A glutamate set between two valines, partway along a strand, is the landmark of this site on a peptidase S24/S26A/S26B/S26C domain-containing protein. The binder is a 117-residue nanobody. All structures and outcomes here come from a predictive model, and real binding may differ.

Target sequence: MLDSAASRVARGETVRFRPTGNSMVPLIRSRQLVTVAPVDKATLAVGDVVLARVAGTVYLHKVTAIAGERVQIGNNRGRINGWTSRDRIFGRCVEVDEAPFTNPGAR

Starting nanobody: EVQLVESGGGLVQPGGSLRLSCVGSGRVFDAGPTGWYRQAPGQEPEFLARIRYSGSTEYADSVKGRFTISRDLAKSTVYLQMDYLKPEDTAVYYCNAYILSEFRDAWGQGTQVTVSS

Structure prediction before any mutation:
Amino acid sequence: MLDSAASRVARGETVRFRPTGNSMVPLIRSRQLVTVAPVDKATLAVGDVVLARVAGTVYLHKVTAIAGERVQIGNNRGRINGWTSRDRIFGRCVEVDEAPFTNPGAR
Amino acid sequence: EVQLVESGGGLVQPGGSLRLSCVGSGRVFDAGPTGWYRQAPGQEPEFLARIRYSGSTEYADSVKGRFTISRDLAKSTVYLQMDYLKPEDTAVYYCNAYILSEFRDAWGQGTQVTVSS
């Protein structure tokens, strides 16, 4: 799933999907619909949720540090996946749809 | 780090119009959704309008057809055009944005709208 999303975003598509797993809780709960769009890599910032390849694996995880052309990726459960290059950041999460019971606003 | 500042409120006669602006700092509108709420004294906040990252819009039934949300991302600004105002629209109006990196809503300080003859 993430490898396919990464390929599509790398080609310039904005993709929407429901990631599985709990590594981004509470930022992104499992099965929440997320929107990932192509990213201007010069605008990356710590705290961005990105679709990135680290050591051969594609993650939807958080930028935890930036040092020049190197970007550190980690989850919300305290695990650091590692450092990667800006070129391996395929896209940025730009929207997470809230479930009705967790939406701060009314419809 | 995140700041939202509303302006454009004031006193207006019934049937009149106002345009509210919400200027946001940094990349606050770079992710969605963003929108407008209002709160009258003694009431719970009421959702009015939302614009998603895609540009799609959503309105509360109480304001559909009278209020229009729009944005100018180059100016980091979100607008609420309010037409055919009624005394019942009297409230403090708040701009809201969802800050994905912090998993929270950010709110402006509010701007007063009073509709009275």

Numbering runs sequentially along each chain, without an antibody scheme. The model cannot place the starting design on the target with confidence. Each mutant is made from, and compared with, the best design so far.

## Mutant 1: L100I

L100I, in CDR3, makes the modelled interaction much stronger and is carried forward. The nanobody now docks, with I100 against the target's V49 and the strand from C93 to V96. Isoleucine branches closer to the backbone than leucine, which probably suits this largely hydrophobic surface.

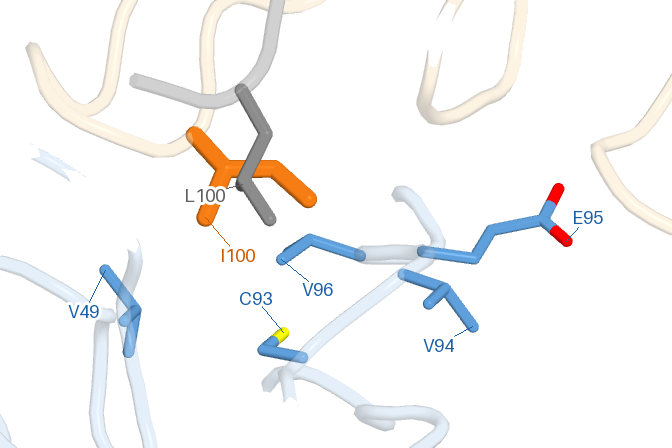
L100I beside target V49 and C93 to V96, with the old side chain gray, the new one orange and target residues blue. Only one of the repeated predictions is pictured each time, with dashes for its possible hydrogen bonds; only those that persist from model to model count as bonds in the text.

## Mutant 2: G32H

With G32H in CDR1, the modelled interaction gets much weaker. G32 makes a backbone-to-backbone hydrogen bond with target V94, whereas the histidine version has no reliable placement. A side chain may be hard to fit while the backbones lie this close.

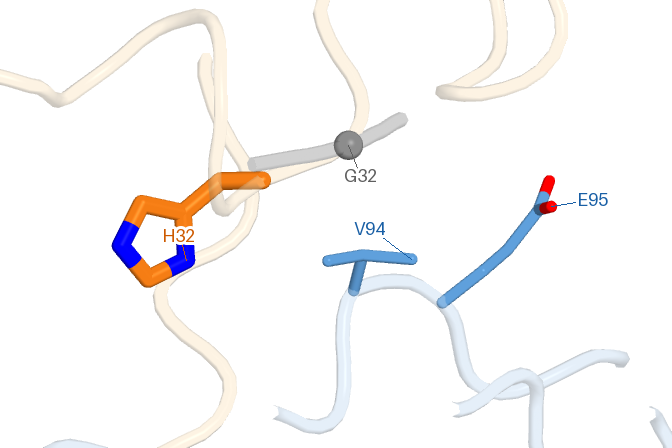
G32H with target V94 and E95.

## Mutant 3: Y98F

Y98F, in CDR3, weakens the modelled interaction. The tyrosine only brushes target V96; the phenylalanine has no lasting contact, and the nanobody shifts. So faint a contact does not explain why the hydroxyl matters.

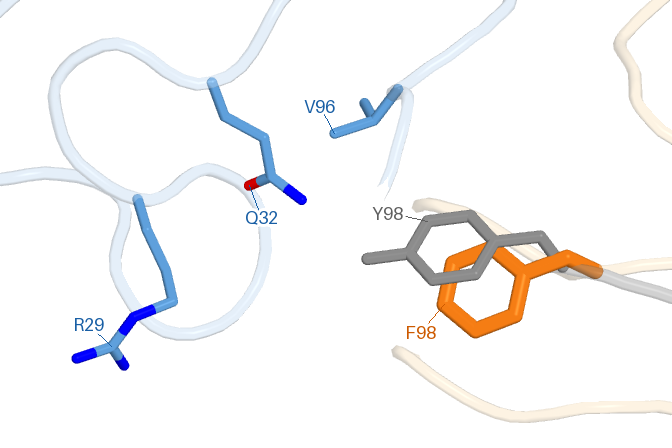
Y98F with target R29, Q32 and V96.

## Mutant 4: P33A, Y98L, F103V

Together, P33A, Y98L and F103V leave the modelled interaction much weaker. Beforehand, P33 in CDR1 rests on target E95, while in CDR3, Y98 grazes target V96 and F103 lies against target L27. Afterwards the docking is uncertain. Each edit removes a ring, but their effects cannot be separated.

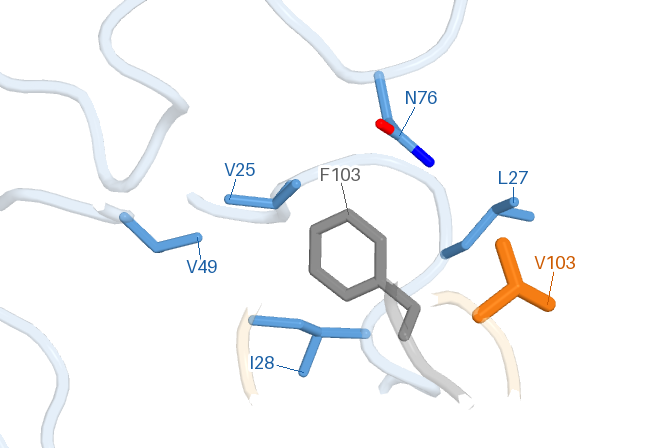
F103V overlaid on the earlier design's pose, with target V25, L27, I28, V49 and N76.

## Mutant 5: D30P, G32R, S101G

The mutant carrying D30P, G32R and S101G has a weaker modelled interaction. In CDR1, positions 30 and 32 lose their backbone hydrogen bonds to target R92 and V94. In CDR3, S101 sits against target G47 and hydrogen-bonds through the backbone to K62, while glycine only skims that area. The nanobody's A31 and R52 also lose their packing on target V94 and E95. No single edit can be blamed.

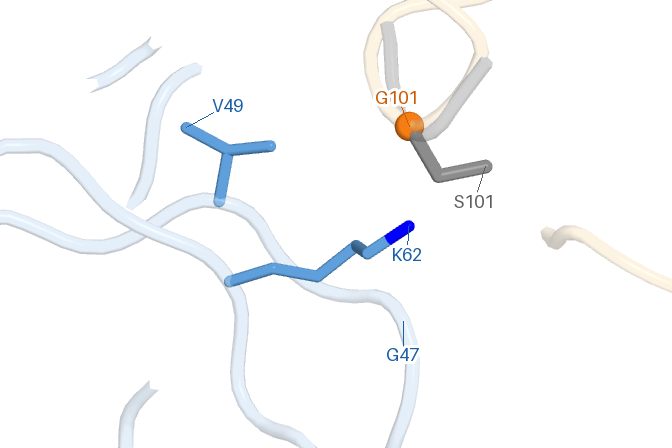
S101G with target G47, V49 and K62.

## Mutant 6: I100M

After I100M, the modelled interaction is much weaker. The isoleucine's fit against target V49 and C93 to V96 gives way to an uncertain placement. Methionine and leucine are both hydrophobic, so the site seems to select for isoleucine's compact, branched shape.

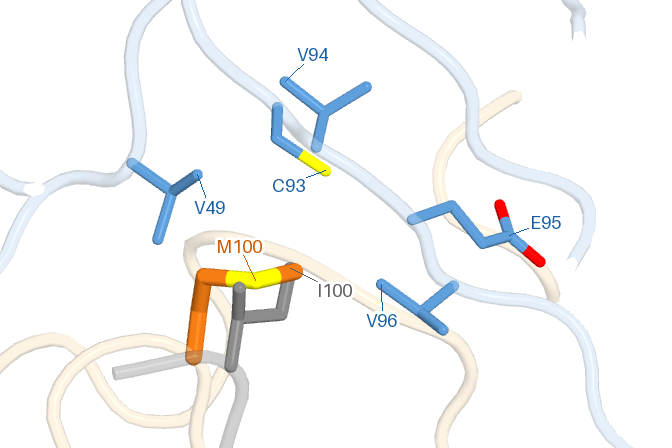
I100M with target V49 and C93 to V96.

## Mutant 7: R52D

R52D, in CDR2, greatly weakens the modelled interaction. The arginine leans on target E95 and forms salt bridges with E95 and D97. With aspartate, the model finds no dependable pose, plausibly because a negative charge now faces an acidic patch.

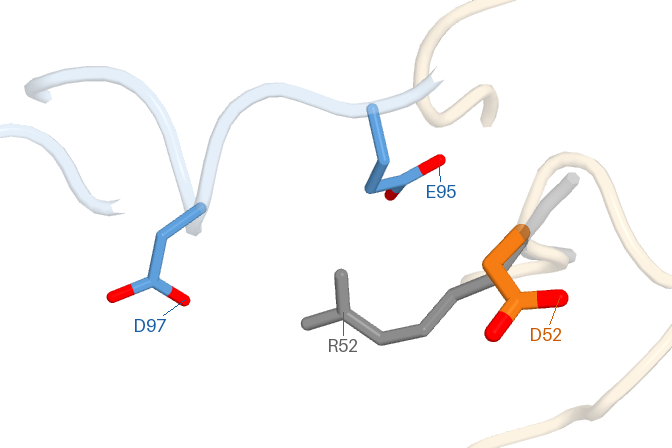
R52D with target E95 and D97.

## Mutant 8: R52Y

With R52Y, the modelled interaction gets weaker. Tyrosine still lies against target E95 but cannot replace the salt bridges to E95 and D97. It costs less than aspartate, suggesting that bulk does part of arginine's job and positive charge the rest.

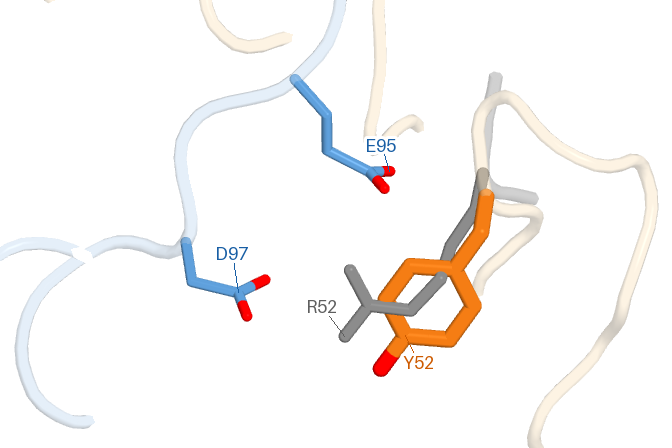
R52Y with target E95 and D97.

## Mutant 9: D105Y

D105Y, in CDR3, strengthens the modelled interaction and is kept. The aspartate has no persistent contact, whereas tyrosine reaches target E98, packing against it and hydrogen-bonding to its backbone. The nanobody's F103 also picks up target M24. Longer reach and the removal of a negative charge near an acidic loop may both help.

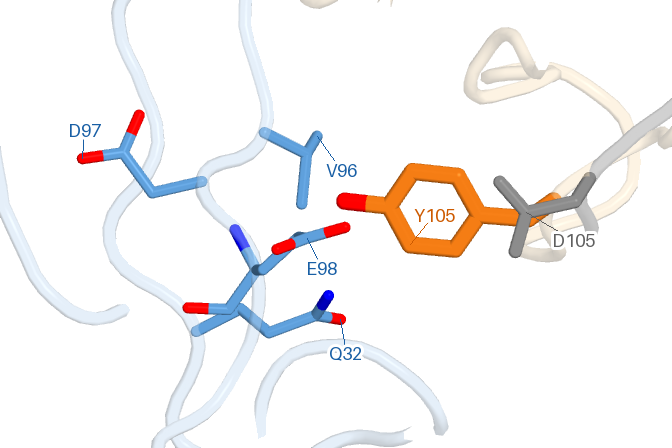
D105Y with target Q32, V96, D97 and E98.

## Mutant 10: R27K, P33V, I100F

Combining R27K, P33V and I100F makes the modelled interaction much weaker. In the best design so far, R27 in CDR1 pairs with target D48 despite the nearby positive R92, P33 touches target E95, and I100 covers target V49, C93 and V96. The mutant does not dock convincingly. Replacing the isoleucine is a likely cause, though it is not isolated here.

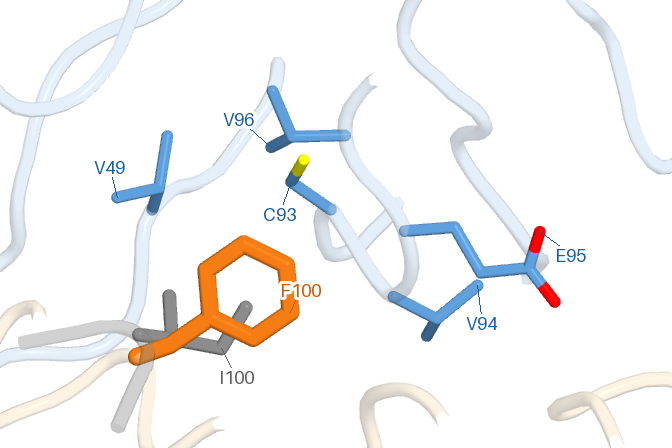
I100F with target V49 and C93 to V96.

## Mutant 11: D30K

For D30K, the modelled interaction is much weaker. The backbone hydrogen bond to target R92 survives, but the one between the nanobody's S101 and target K62 is lost. Lysine may be unwelcome beside the positive R92 in this pose, although the contacts do not establish that.

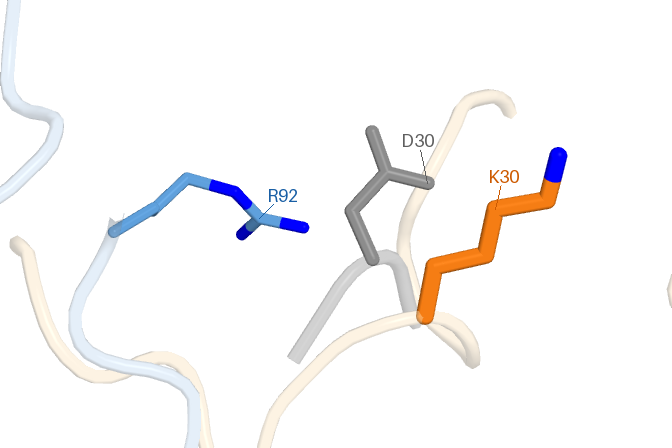
D30K with target R92.

## Mutant 12: R27N, R50G, R52N

R27N, R50G and R52N together weaken the modelled interaction sharply. The arginines form salt bridges to the target: R27 to D48 and, from CDR2, R50 to E98 and R52 to E95 and D97. Without them, no pose is trustworthy. Losing these attractions probably outweighs any relief from the target's nearby R16 and R92.

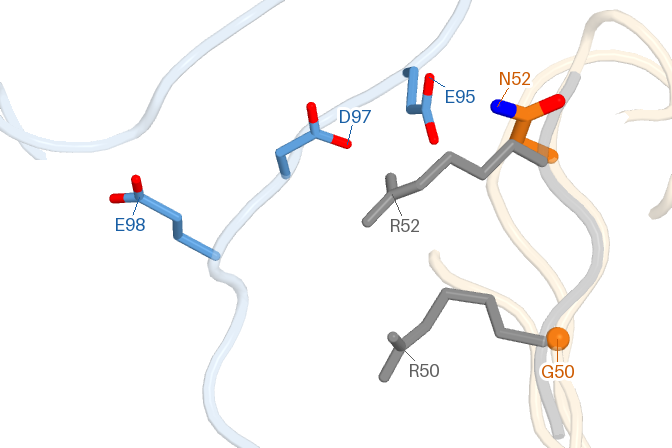
R52N and R50G with target E95, D97 and E98.

## Mutant 13: Y98E

Y98E gives a much weaker modelled interaction. The tyrosine now rests on target V96, while glutamate merely grazes E95, V96 and A99. The nanobody's framework Y37 and W107 gain target F101 and T102, but its S101 and F103 lose target K62 and M24. An acid seems a poor substitute for a ring on this partly hydrophobic, partly acidic surface.

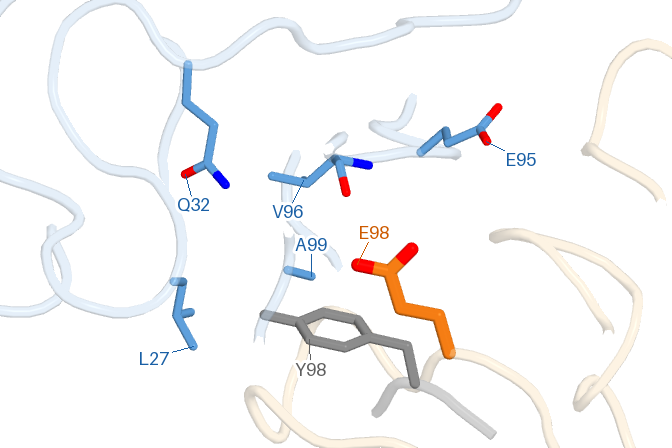
Y98E with target L27, Q32, E95, V96 and A99.

## Mutant 14: Y53P, S101I, F103L

With Y53P, S101I and F103L, the modelled interaction becomes much weaker. Before the edits, Y53 in CDR2 lies on target V94 and E95, with a backbone hydrogen bond to E95. S101 meets target G47 and K62, and F103 nestles among target M24, P26, L27, V49 and K62. The mutant has no reliable placement, and any of the edits could be responsible.

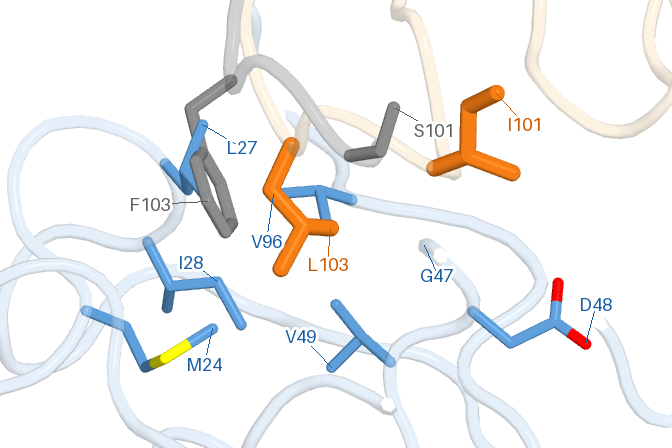
F103L and S101I with target M24, L27, I28, G47, D48, V49 and V96.

## Mutant 15: S101D

S101D alone makes the modelled interaction much weaker. Serine fits against target G47 and has a backbone hydrogen bond to K62; with aspartate, the docking is uncertain. The spot may be too tight for a charged group, particularly with target D48 next door.

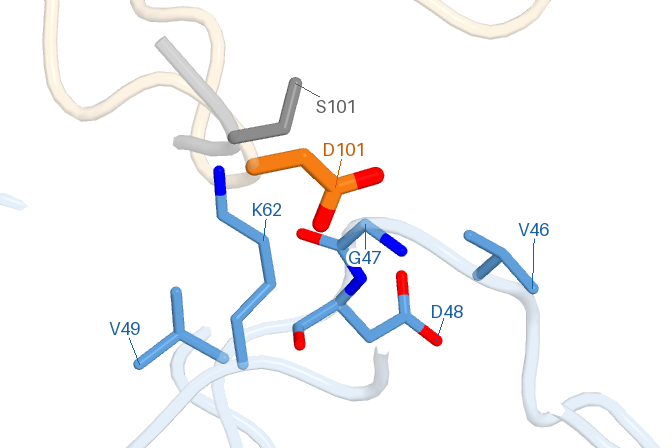
S101D overlaid on the earlier design's pose, with target V46, G47, D48, V49 and K62.

## Mutant 16: Y53V

Y53V weakens the modelled interaction by a wide margin. The tyrosine covers target V94 and E95 and makes a backbone hydrogen bond to E95, but the valine version cannot be placed confidently. A short side chain presumably cannot span the strand as the ring does.

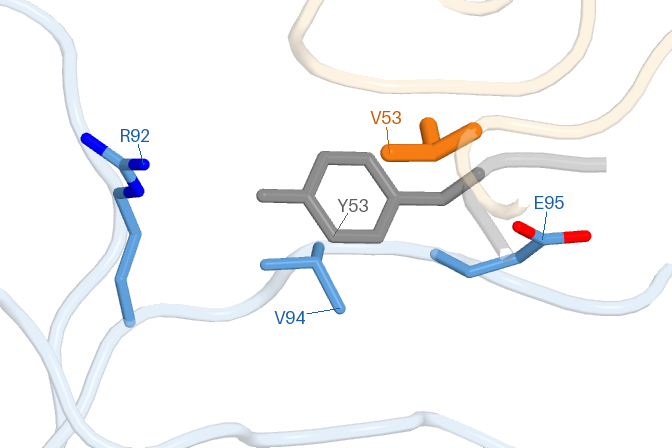
Y53V with target R92, V94 and E95.

## Mutant 17: D30K, G32L, S54L

With D30K, G32L and S54L, the modelled interaction gets stronger, and all three are carried forward. The nanobody shifts. Positions 30 and 32 give up their backbone hydrogen bonds to target R92, V94 and V96 and keep no stable contact. In CDR2, L54 reaches target T14, where serine had no regular partner.

Elsewhere, the nanobody's R27, F29 and Y53 gain target A45, V94 and T14 respectively, while its A31, I100 and S101 lose target V49, V94 or K62 contacts: A31 with V94, I100 with V49 and S101 with K62. D30K is costly alone, so its effect appears to depend on the pose. No edit can take sole credit.

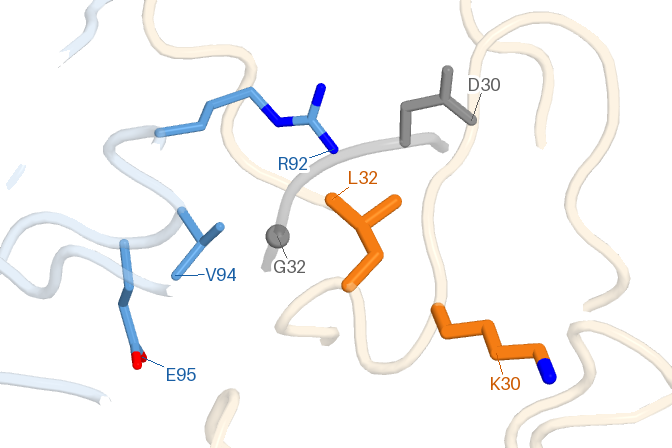
G32L and D30K with target R92, V94 and E95.

## Mutant 18: F103N

F103N leaves the modelled interaction much weaker. Phenylalanine lies against target P26, L27 and P100, while asparagine keeps only L27, and the nanobody's F29 loses target V94. A small polar side chain seems ill-suited to this hydrophobic patch.

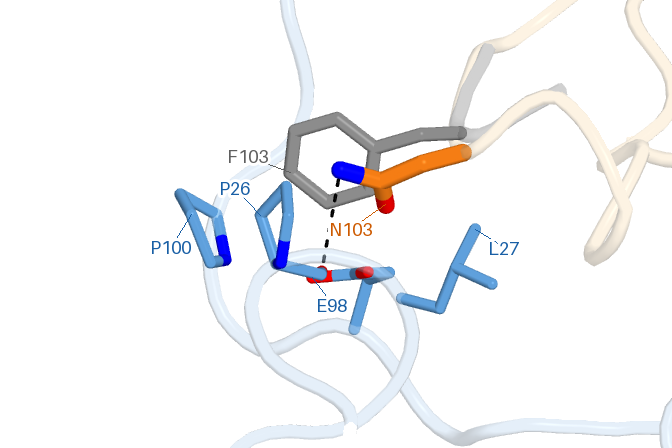
F103N with target P26, L27, E98 and P100.

## Mutant 19: Y98F

In the shifted pose, Y98F makes the modelled interaction weaker. Tyrosine packs against target V96, A99 and P100, whereas phenylalanine moves to V94, E95 and V96. The hydroxyl may help orient the ring, though no hydrogen bond appears to account for it.

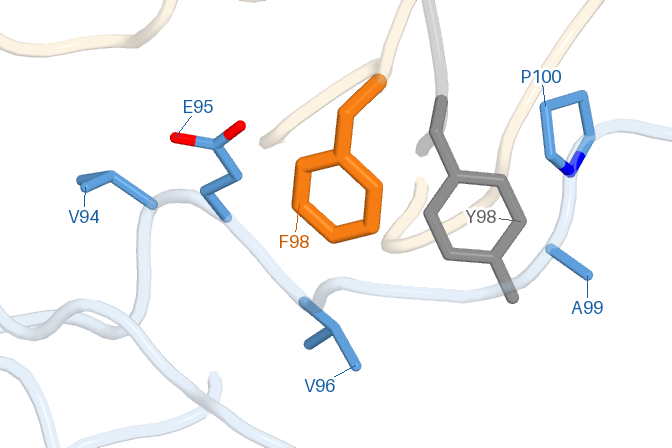
Y98F with target V94, E95, V96, A99 and P100.

## What the target wants

The best design overall is mutant 17, carrying D30K, G32L, S54L, L100I and D105Y. Its modelled interaction is much stronger than that of the start, and its interface is predicted with confidence.

Final nanobody: EVQLVESGGGLVQPGGSLRLSCVGSGRVFKALPTGWYRQAPGQEPEFLARIRYLGSTEYADSVKGRFTISRDLAKSTVYLQMDYLKPEDTAVYYCNAYIISEFRYAWGQGTQVTVSS

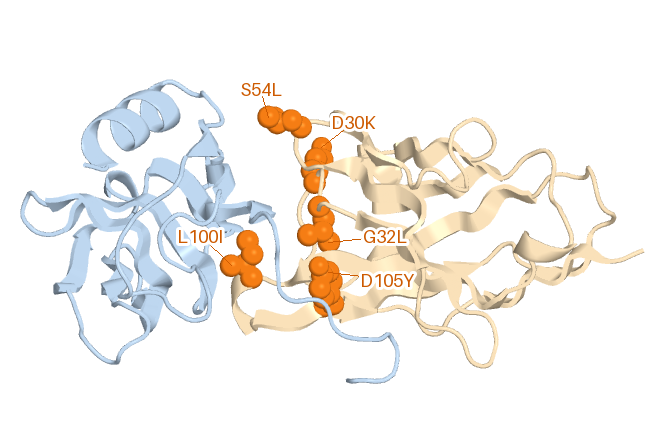
The whole final complex, with the target pale blue, the nanobody pale orange and side chains that differ from the start as orange spheres.

The predictions favor covering the target's C93 to V96 strand with isoleucine at nanobody position 100, flanked by tyrosines at 53 and 98. They favor arginine at 52 for the acidic E95 and D97, phenylalanine at 103 for the target's P26, L27 and P100, and a small serine at 101 against target G47.

At the rim, tyrosine is preferred to aspartate at 105, and it ends up on target F101 alongside the framework's Y37 and W107. The nanobody's R27 pairs with target D48 and its L54 meets target T14, though neither is tested alone.

The predictions argue against acids at nanobody positions 52, 98 and 101, leucine or methionine at 100, shrinking the rings at 53 and 103, and removing the hydroxyl at 98. Changes at 30 and 32 are favored only as a set with S54L.